A binder for this GIY-YIG nuclease family protein from Atopobiaceae faced a mixed chemical problem. The site combined a nonpolar helical surface, a rim of charged and amide side chains, and exposed backbone in a loop and a neighbouring strand. Covering such a surface displaces water, so the polar groups that become buried need new partners.

The target sequence was: MTLGLAEIAIGIHLKKTDRRTLIRVRGLLKGEGASPREFLSARDALLRNGDFTGIYVIHNATKDMNYVGQSVRVVGRVTQHFTGHGNGDVYADYKYGDDFTINVVSLYESGYESLDAFERDAIRAYAAYDCGYNRTRGNGN

The starting design, an 82-residue minibinder, was: SLEEEVLEIIEQLKEAFEDNEESQRALKKFEKYVKKLFKALKEGKDASEYFDMALKVAEKAENSLLKEALLMIAKRIFREVL

The predicted pose of the binder on its target:
């Protein structure tokens, strides 16, 4: 059946393109995530060497929802999220008792030329707009 | 001194990751090579092998936050003393 084969071939191509993006971004952000307790306890130690520019993924393991963000001060920005000065939905779920993990990567180590490009790919890879906390698909300008 | 500050940061990280066995193993290895690195520097010897070992520990850390923390320490050591 010619039409069914064409649809399957298009689907395979689209999945391969999305799969390459997913593999790239998840490879950069792979590994064990820190708990909020680990993050907040490590905060001062991290800041003694300065903050960094990069991407973070905040994962709600209870709801299987992600929040993806970028910052020139990743440690500071993630701190805001878990102290009530960032994303309100993340903080509400955190205060309710949901289980979270945090993964980070610096822009310098990522191979991306810009934070915006990295963030857009990470939002897609983690379904953070479609099924998560993000209210946009990334920084437009 | 840089050595004292780095060792204090490592101790703070050990406390932060106290319940994380893999992270504790990584921190202990990193600390070991940092101490050997500074000993070599004090003796006027080549410290590059110990730096490379510390960097490999940082690169292999499974926890992404700890990995970034250790990489930042390694970069600071390289910048300031190597």
């Amino acid at each position: 059946m010619t039409l069914g084969l064409a649809e399957i071939a298009i689907g395979i191509h689209l999945k391969k393109t999305d799969r390459r993006t997913l593999i790239r971004v998840r490879g950069l952000l792979k590994g064990e995530g820190a708990s909020p307790r680990e993050f907040l306890s490590a905060r001062d130690a991290l800041l003694r060497n300065g903050d960094f520019t990069g991407i973070y993924v905040i994962h709600n393991a209870t709801k299987d929802m992600n929040y993806v963000g970028q910052s020139v001060r990743v440690v500071g920005r993630v701190t805001q999220h878990f102290t009530g000065h960032g994303n309100g939905d993340v903080y509400a779920d955190y205060k309710y008792g949901d289980d979270f993990t945090i993964n980070v990567v610096s822009l310098y180590e990522s191979g991306y030329e810009s934070l915006d490009a990295f963030e857009r790919d990470a939002i897609r890879a983690y379904a953070a707009y479609d099924c998560g906390y993000n209210r946009t698909r990334g920084n437009g300008n | 001194s840089l050595e004292e500050e780095v060792l204090e940061i490592i101790e703070q990280l050990k406390e932060a990751f106290e319940d994380n066995e893999e992270s504790q193993r990584a921190l202990k290895k990193f600390e070991k090579y940092v101490k050997k690195l500074f000993k070599a520097l004090k003796e006027g010897k080549d410290a590059s092998e110990y730096f490379d070992m510390a960097l490999k520990v940082a690169e292999k850390a499974e926890n992404s936050l700890l990995k970034e923390a250790l990489l930042m320490i390694a970069k600071r050591i390289f910048r300031e003393v190597l």

All structures and outcomes described here were predicted by computation, and none was measured in the laboratory. The binder met the target mainly through helix 1, helix 4 and the loop leading into helix 4. Each round made one substitution in the parent, the best design up to that point.

Round 1 made E5R in helix 1, where the binder's Glu5 formed a salt bridge with target Arg48. The predicted effect was negative, and the parent was kept. Arg5 made only glancing contact with Arg48, although binder Met72 and Arg76 gained hydrogen bonds to target Asn49. Replacing an attractive charge pair with like charges probably outweighed those gains.

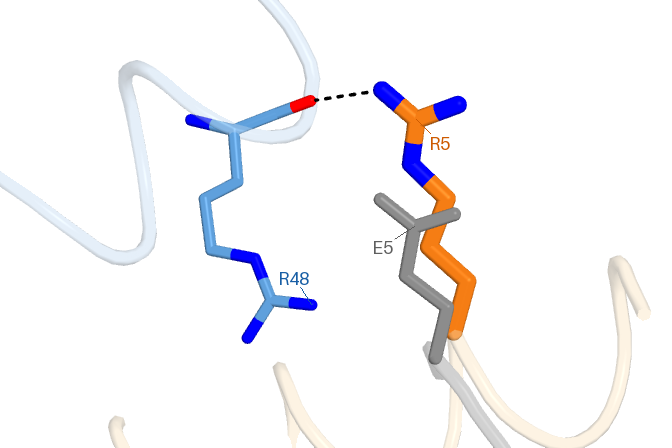
E5R is shown beside target Arg48, with the old side chain in gray, the new one in orange and the target residue in blue. Dashes in these pictures mark polar contacts in a single prediction; the text follows the consensus of the predictions, so the two can differ.

In round 2, E68A shortened a helix 4 glutamate that lay against target Phe52 and near the like charge of target Glu109. The substitution was predicted to be harmless, but brought no advantage and was not kept. Ala68 still touched Phe52, so the repulsion it removed may have been weak.

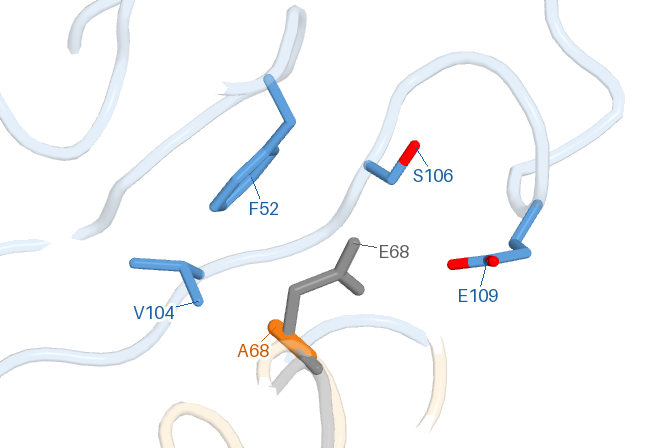
E68A is shown with target Phe52, Val104, Ser106 and Glu109.

Round 3 tested F17L at the end of helix 1, where the binder's Phe17 rested against target Glu38. The modelled interface deteriorated sharply. The complex could not be placed reliably, so no new contacts could be assigned. Leucine is also hydrophobic, which suggested that the shape of the ring mattered as well as its nonpolar character.

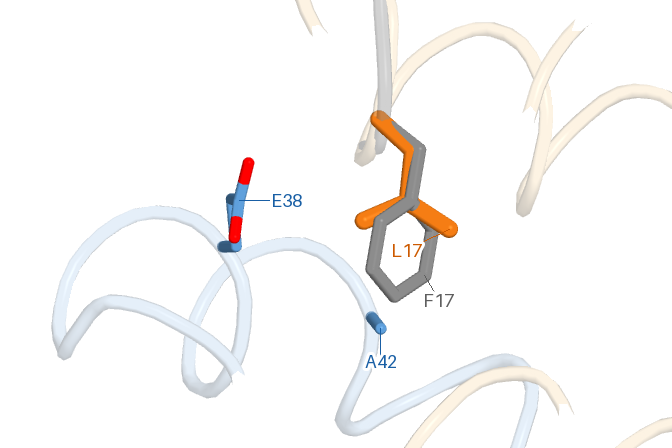
F17L is shown with target Glu38 and Ala42.

Round 4 introduced E15Q at a helix 1 glutamate with no lasting contact with the target. The predicted effect was neutral, and the parent stood. Gln15 found no partner either, consistent with a charge that contributed little to the interface.

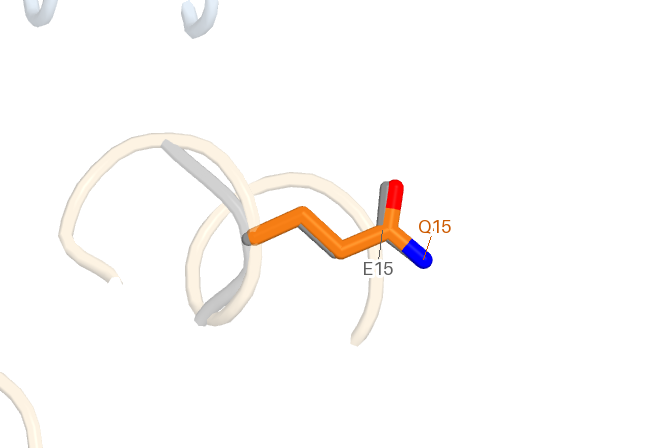
E15Q is shown with no target residue near enough to be drawn.

The same unpaired Glu15 became aromatic in round 5, through E15F. The modelled interface was about as good as before, and the substitution was set aside. Phe15 only grazed target Ser41, apparently burying too little surface to matter. A like-charge approach between binder Glu22 and target Glu32 disappeared without evident benefit.

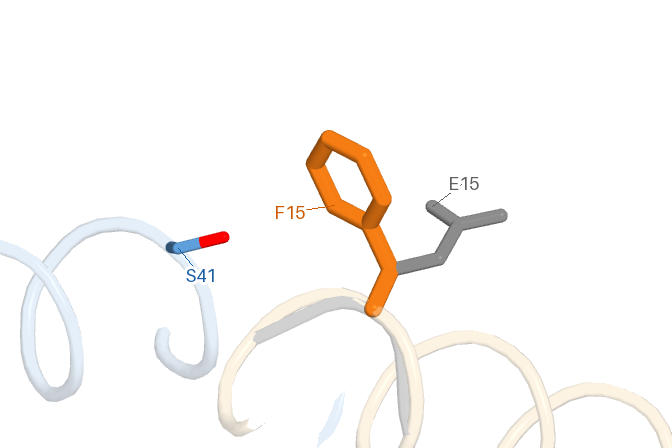
E15F is shown beside target Ser41.

In round 6, E18T altered the loop after helix 1, where the binder's Glu18 brushed target Arg37. The change was predicted to be neither helpful nor harmful and was not retained. Thr18 had no consistent target contact, suggesting that the original one was dispensable.

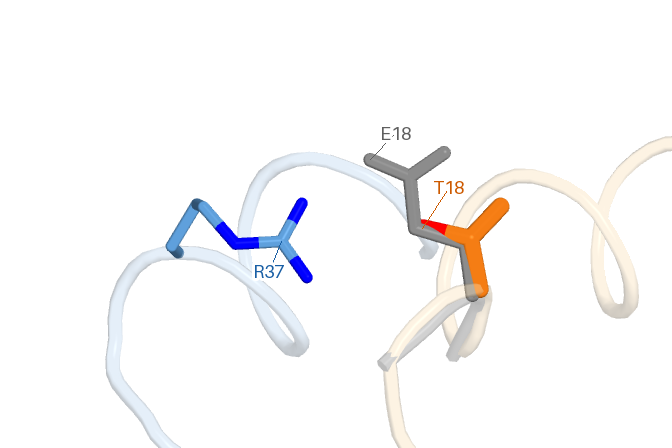
E18T is shown beside target Arg37.

Round 7 made F17Y, adding a hydroxyl to the binder ring that lay against target Glu38. The predicted effect was strongly negative. Tyr17 still pressed against Glu38, so the contacts did not explain the result. One possibility was that the hydroxyl entered a snug space with no hydrogen-bonding partner.

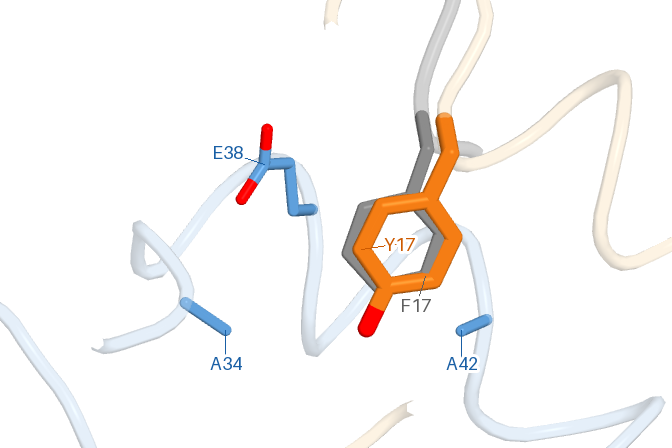
F17Y is shown with target Ala34, Glu38 and Ala42.

Round 8 applied N63Q to the loop before helix 4, lengthening a binder amide that rested on target Glu32. This was predicted to be harmful. Gln63 left Glu32, hydrogen-bonded to the backbone of target Gly33 and touched target Ala34. The extra methylene probably carried the amide out of a better position, and a more flexible side chain also costs more to hold still.

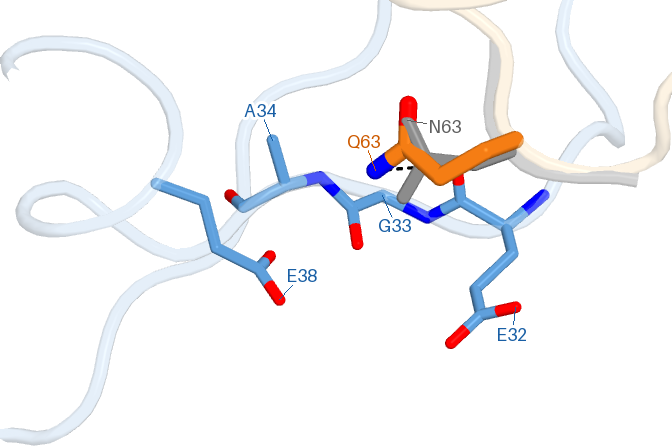
N63Q is shown with target Glu32, Gly33, Ala34 and Glu38.

In round 9, I73T replaced a helix 4 isoleucine that scarcely reached target Asn49. The modelled interface improved, and this design became the parent. Thr73 formed a hydrogen bond with Asn49, and binder Arg76 gained one to the backbone of target Arg48. Threonine kept the branched shape of isoleucine while offering a hydroxyl, which probably suited the neighbouring amide better than hydrocarbon did.

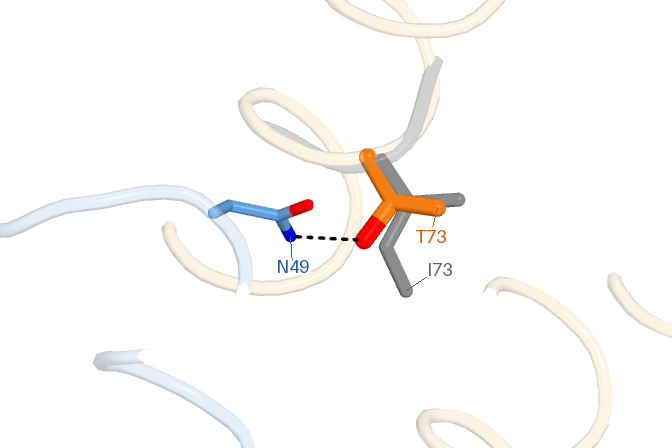
I73T is shown beside target Asn49.

Round 10 made A69L in helix 4, where the binder's Ala69 lightly touched target Leu46 and Asn49. The substitution was predicted to be very harmful. Leu69 settled against Leu46 and binder Glu68 reached target Val105, but target Arg48 lost its salt bridge with binder Glu5 and its hydrogen bond with binder Gln12. Accommodating leucine may have shifted the binder at the expense of helix 1.

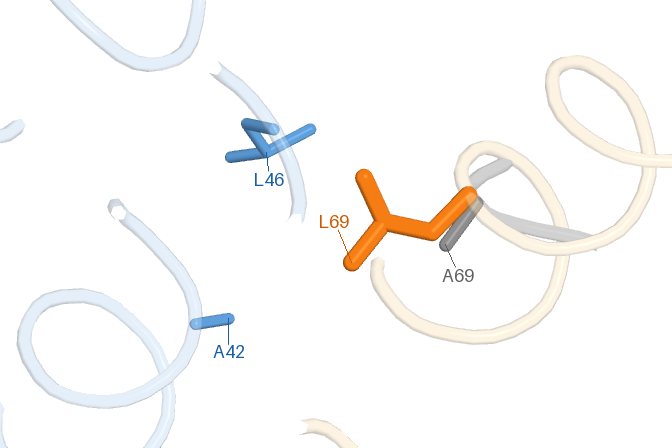
A69L is shown with target Ala42 and Leu46.

In round 11, L13F enlarged a helix 1 side chain that sat against target Ala45. The predicted effect was neutral, leaving the parent in place. Phe13 spread across target Ala42, Ala45 and Leu46, while binder Ser64 lost its hydrogen bond to target Asn103. The wider nonpolar contact and the polar loss may have cancelled.

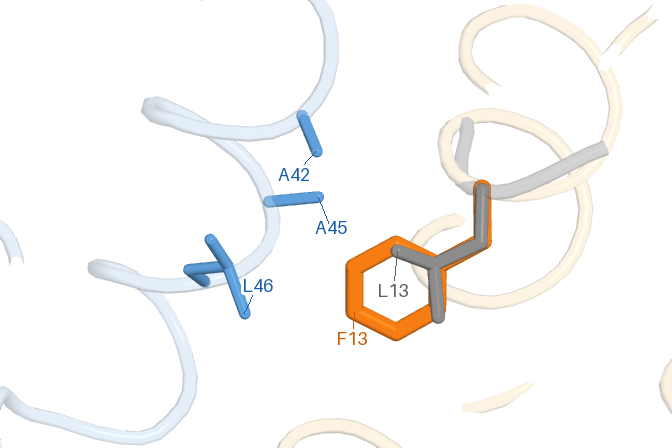
L13F is shown with target Ala42, Ala45 and Leu46.

Round 12 tested R76T in helix 4. The binder's Arg76 hydrogen-bonded to target Asn49 and to the backbone of target Arg48. With threonine there, the modelled interface deteriorated. Thr76 kept a bond to Asn49 but not to the backbone, and binder Gln12 lost its bond to Arg48, although binder Glu8 now packed against that residue. Arginine's reach probably helped secure this edge of the site.

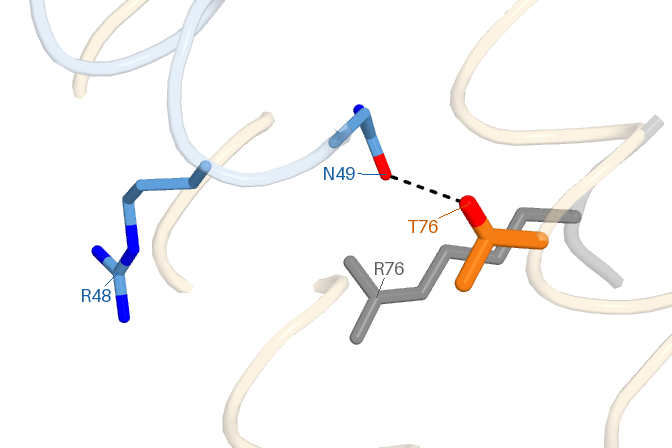
R76T is shown with target Arg48 and Asn49.

Round 13 introduced S64T at the start of helix 4. The binder's Ser64 paired its backbone with that of target Glu32, touched and hydrogen-bonded to target Asn103, and bonded to the backbone of target Val104. The predicted effect was positive, and S64T joined I73T in the parent. Thr64 preserved all of these interactions and added contact with target Gly31. Its methyl group probably filled space beside the glycine while the hydroxyl continued its polar role.

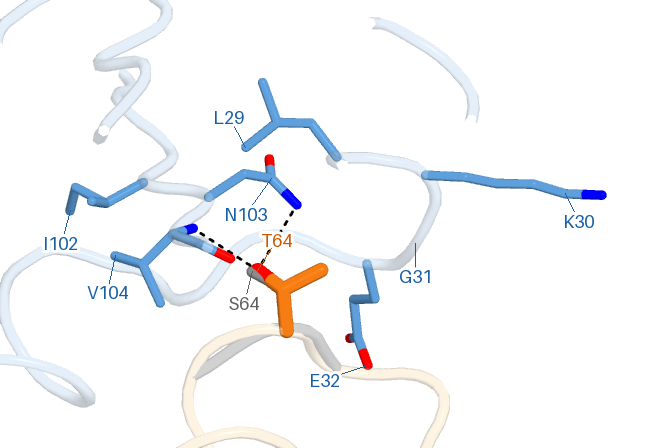
S64T is shown among target residues including Gly31, Glu32, Asn103 and Val104.

In round 14, E8Y replaced a helix 1 glutamate that formed a salt bridge with target Arg48. It was predicted to be harmless, though it was not carried forward. Tyr8 lay against Arg48, while binder Gln12 lost its contacts with target Ala45 and Arg48, and binder Ala69 drew away from target Leu46. Aromatic rings can pack favorably against arginine, which may have offset the losses.

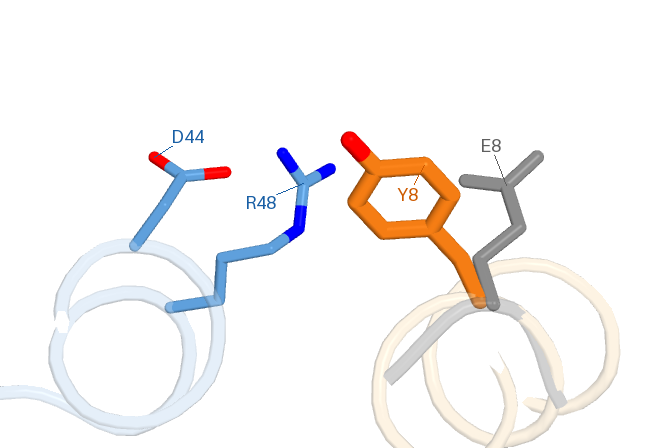
E8Y is shown with target Asp44 and Arg48.

Round 15 made L65F in helix 4, where the binder's Leu65 nestled among target Ala34, Phe39 and Leu46. The modelled interface deteriorated greatly. Phe65 kept those neighbours and also reached target Val104, but binder Gln12 lost its hydrogen bond to target Arg48. That loss had been tolerated in round 14, so a likelier cause was poor fit of the larger, rigid ring in this nonpolar pocket.

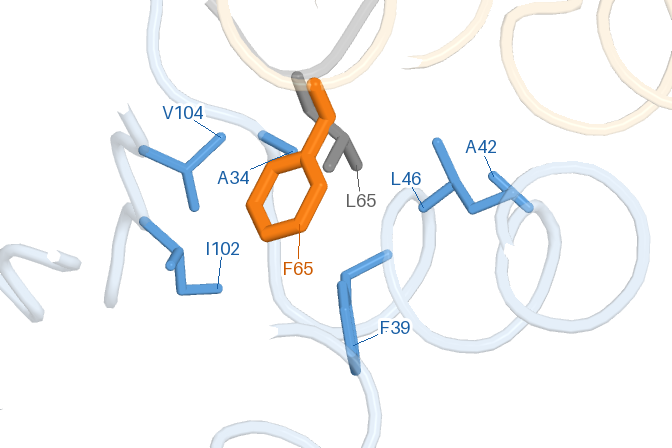
L65F is shown with target Ala34, Phe39, Ala42, Leu46, Ile102 and Val104.

In round 16, A69W replaced the binder's Ala69, which in this parent rested against target Leu46. The predicted effect was neutral, and alanine stayed. Trp69 also contacted Leu46, binder Ile9 reached target Ala45, and binder Leu13 reached target Ala42 and Leu46. In exchange, target Arg48 lost its links to binder Glu5 and Arg76, and target Asn49 lost its packing with binder Met72. The added helix 1 packing may have provided compensation that leucine had not. The parents differed, but size alone could not explain both results.

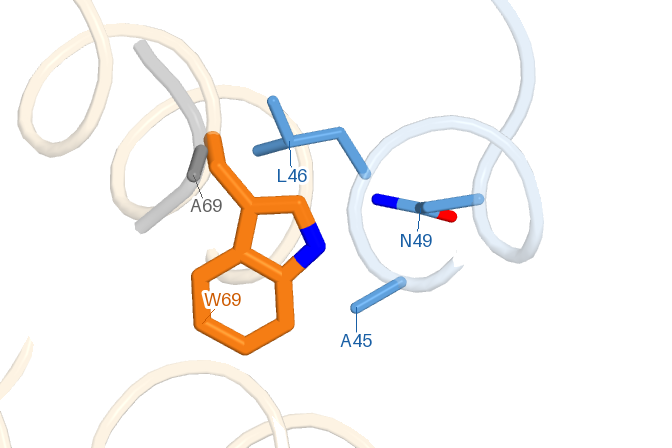
A69W is shown with target Ala45, Leu46 and Asn49.

Round 17 tested F17N, exchanging the binder's ring beside target Glu38 for a small amide. This was predicted to be severely harmful. Asn17 made no stable target contact, binder Asn63 no longer lay against target Glu32, and binder Thr64 lost touch with target Gly31. Together with the leucine and tyrosine results, this suggested that a closely fitted phenyl ring also supported the binder's hold on the target loop.

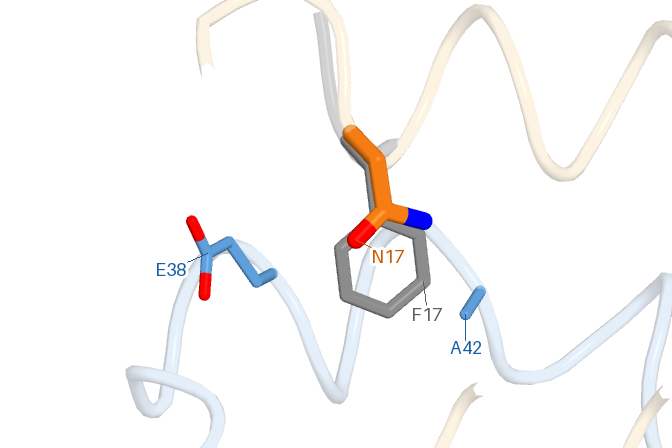
F17N is shown with target Glu38 and Ala42.

In round 18, R76F replaced the binder arginine that bonded to target Asn49 and the backbone of target Arg48. A large negative effect was predicted. Phe76 leaned on Asn49 without hydrogen bonding, and binder Gln12 lost its bond to Arg48. Threonine had kept part of the polar network and suffered less, so this position appeared to need a hydrogen-bond donor more than bulk.

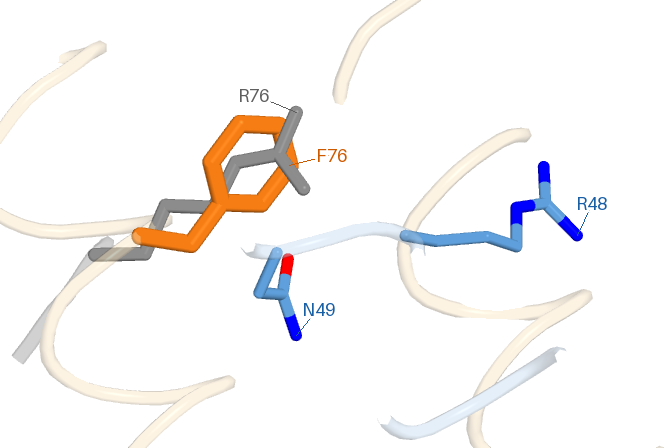
R76F is shown with target Arg48 and Asn49.

Round 19 made A16V in helix 1, where the binder's Ala16 sat against target Ser41 and Ala42 and hydrogen-bonded through its backbone to target Arg37. The modelled interface deteriorated. Val16 kept the packing and added target Glu38, and binder Glu68 reached target Val105, but the bond to Arg37 was lost. The branched side chain probably hindered close approach of the helices.

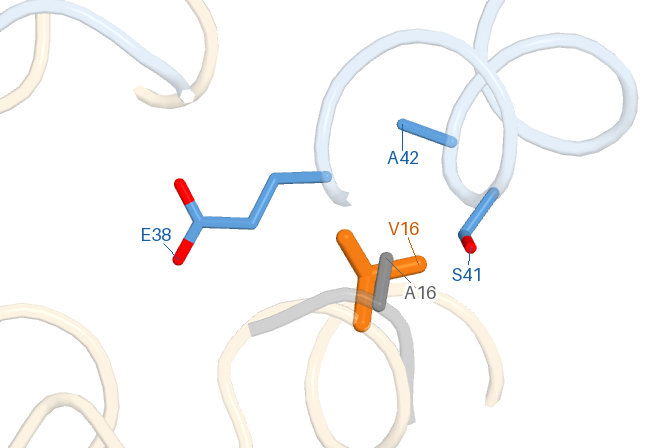
A16V is shown with target Glu38, Ser41 and Ala42.

The best design overall carried S64T+I73T, and its modelled interface was both confidently predicted and greatly improved over the start.

Its sequence was: SLEEEVLEIIEQLKEAFEDNEESQRALKKFEKYVKKLFKALKEGKDASEYFDMALKVAEKAENTLLKEALLMTAKRIFREVL

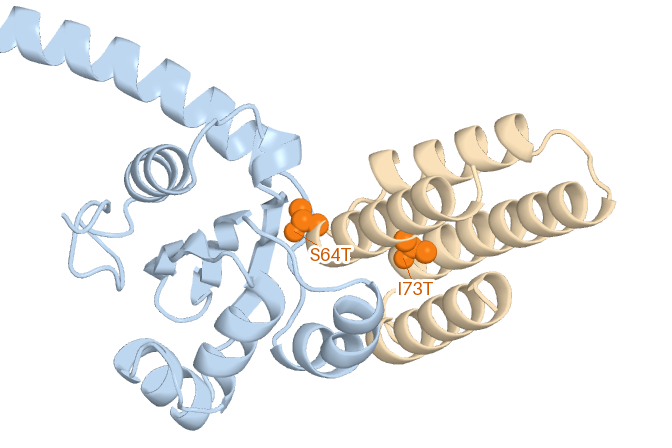
The final complex is shown with the target in pale blue, the binder in pale orange and the side chains changed by S64T+I73T as orange spheres.

The predictions favored a closely fitted nonpolar centre. On the binder, this meant leucine at position 65 against target Ala34, Phe39 and Leu46, phenylalanine at 17 beside target Glu38, and a small alanine at 16. Around that centre they favored polar groups of suitable reach: asparagine at 63 and threonine at 64 against the target's loop and strand, threonine at 73 and arginine at 76 around target Asn49, and an acidic residue at 5 facing target Arg48.

Binder positions 8, 13, 15, 18 and 68 tolerated the substitutions tried, without predicted gain. The changes to avoid were a positive charge at 5, replacement of the phenyl ring at 17, larger side chains at 16, 63 or 65, and a short or nonpolar residue at 76. Added bulk at 69 was at best neutral. The predicted gains came from modest substitutions that supplied a polar partner or filled a small space while preserving the existing hydrogen bonds.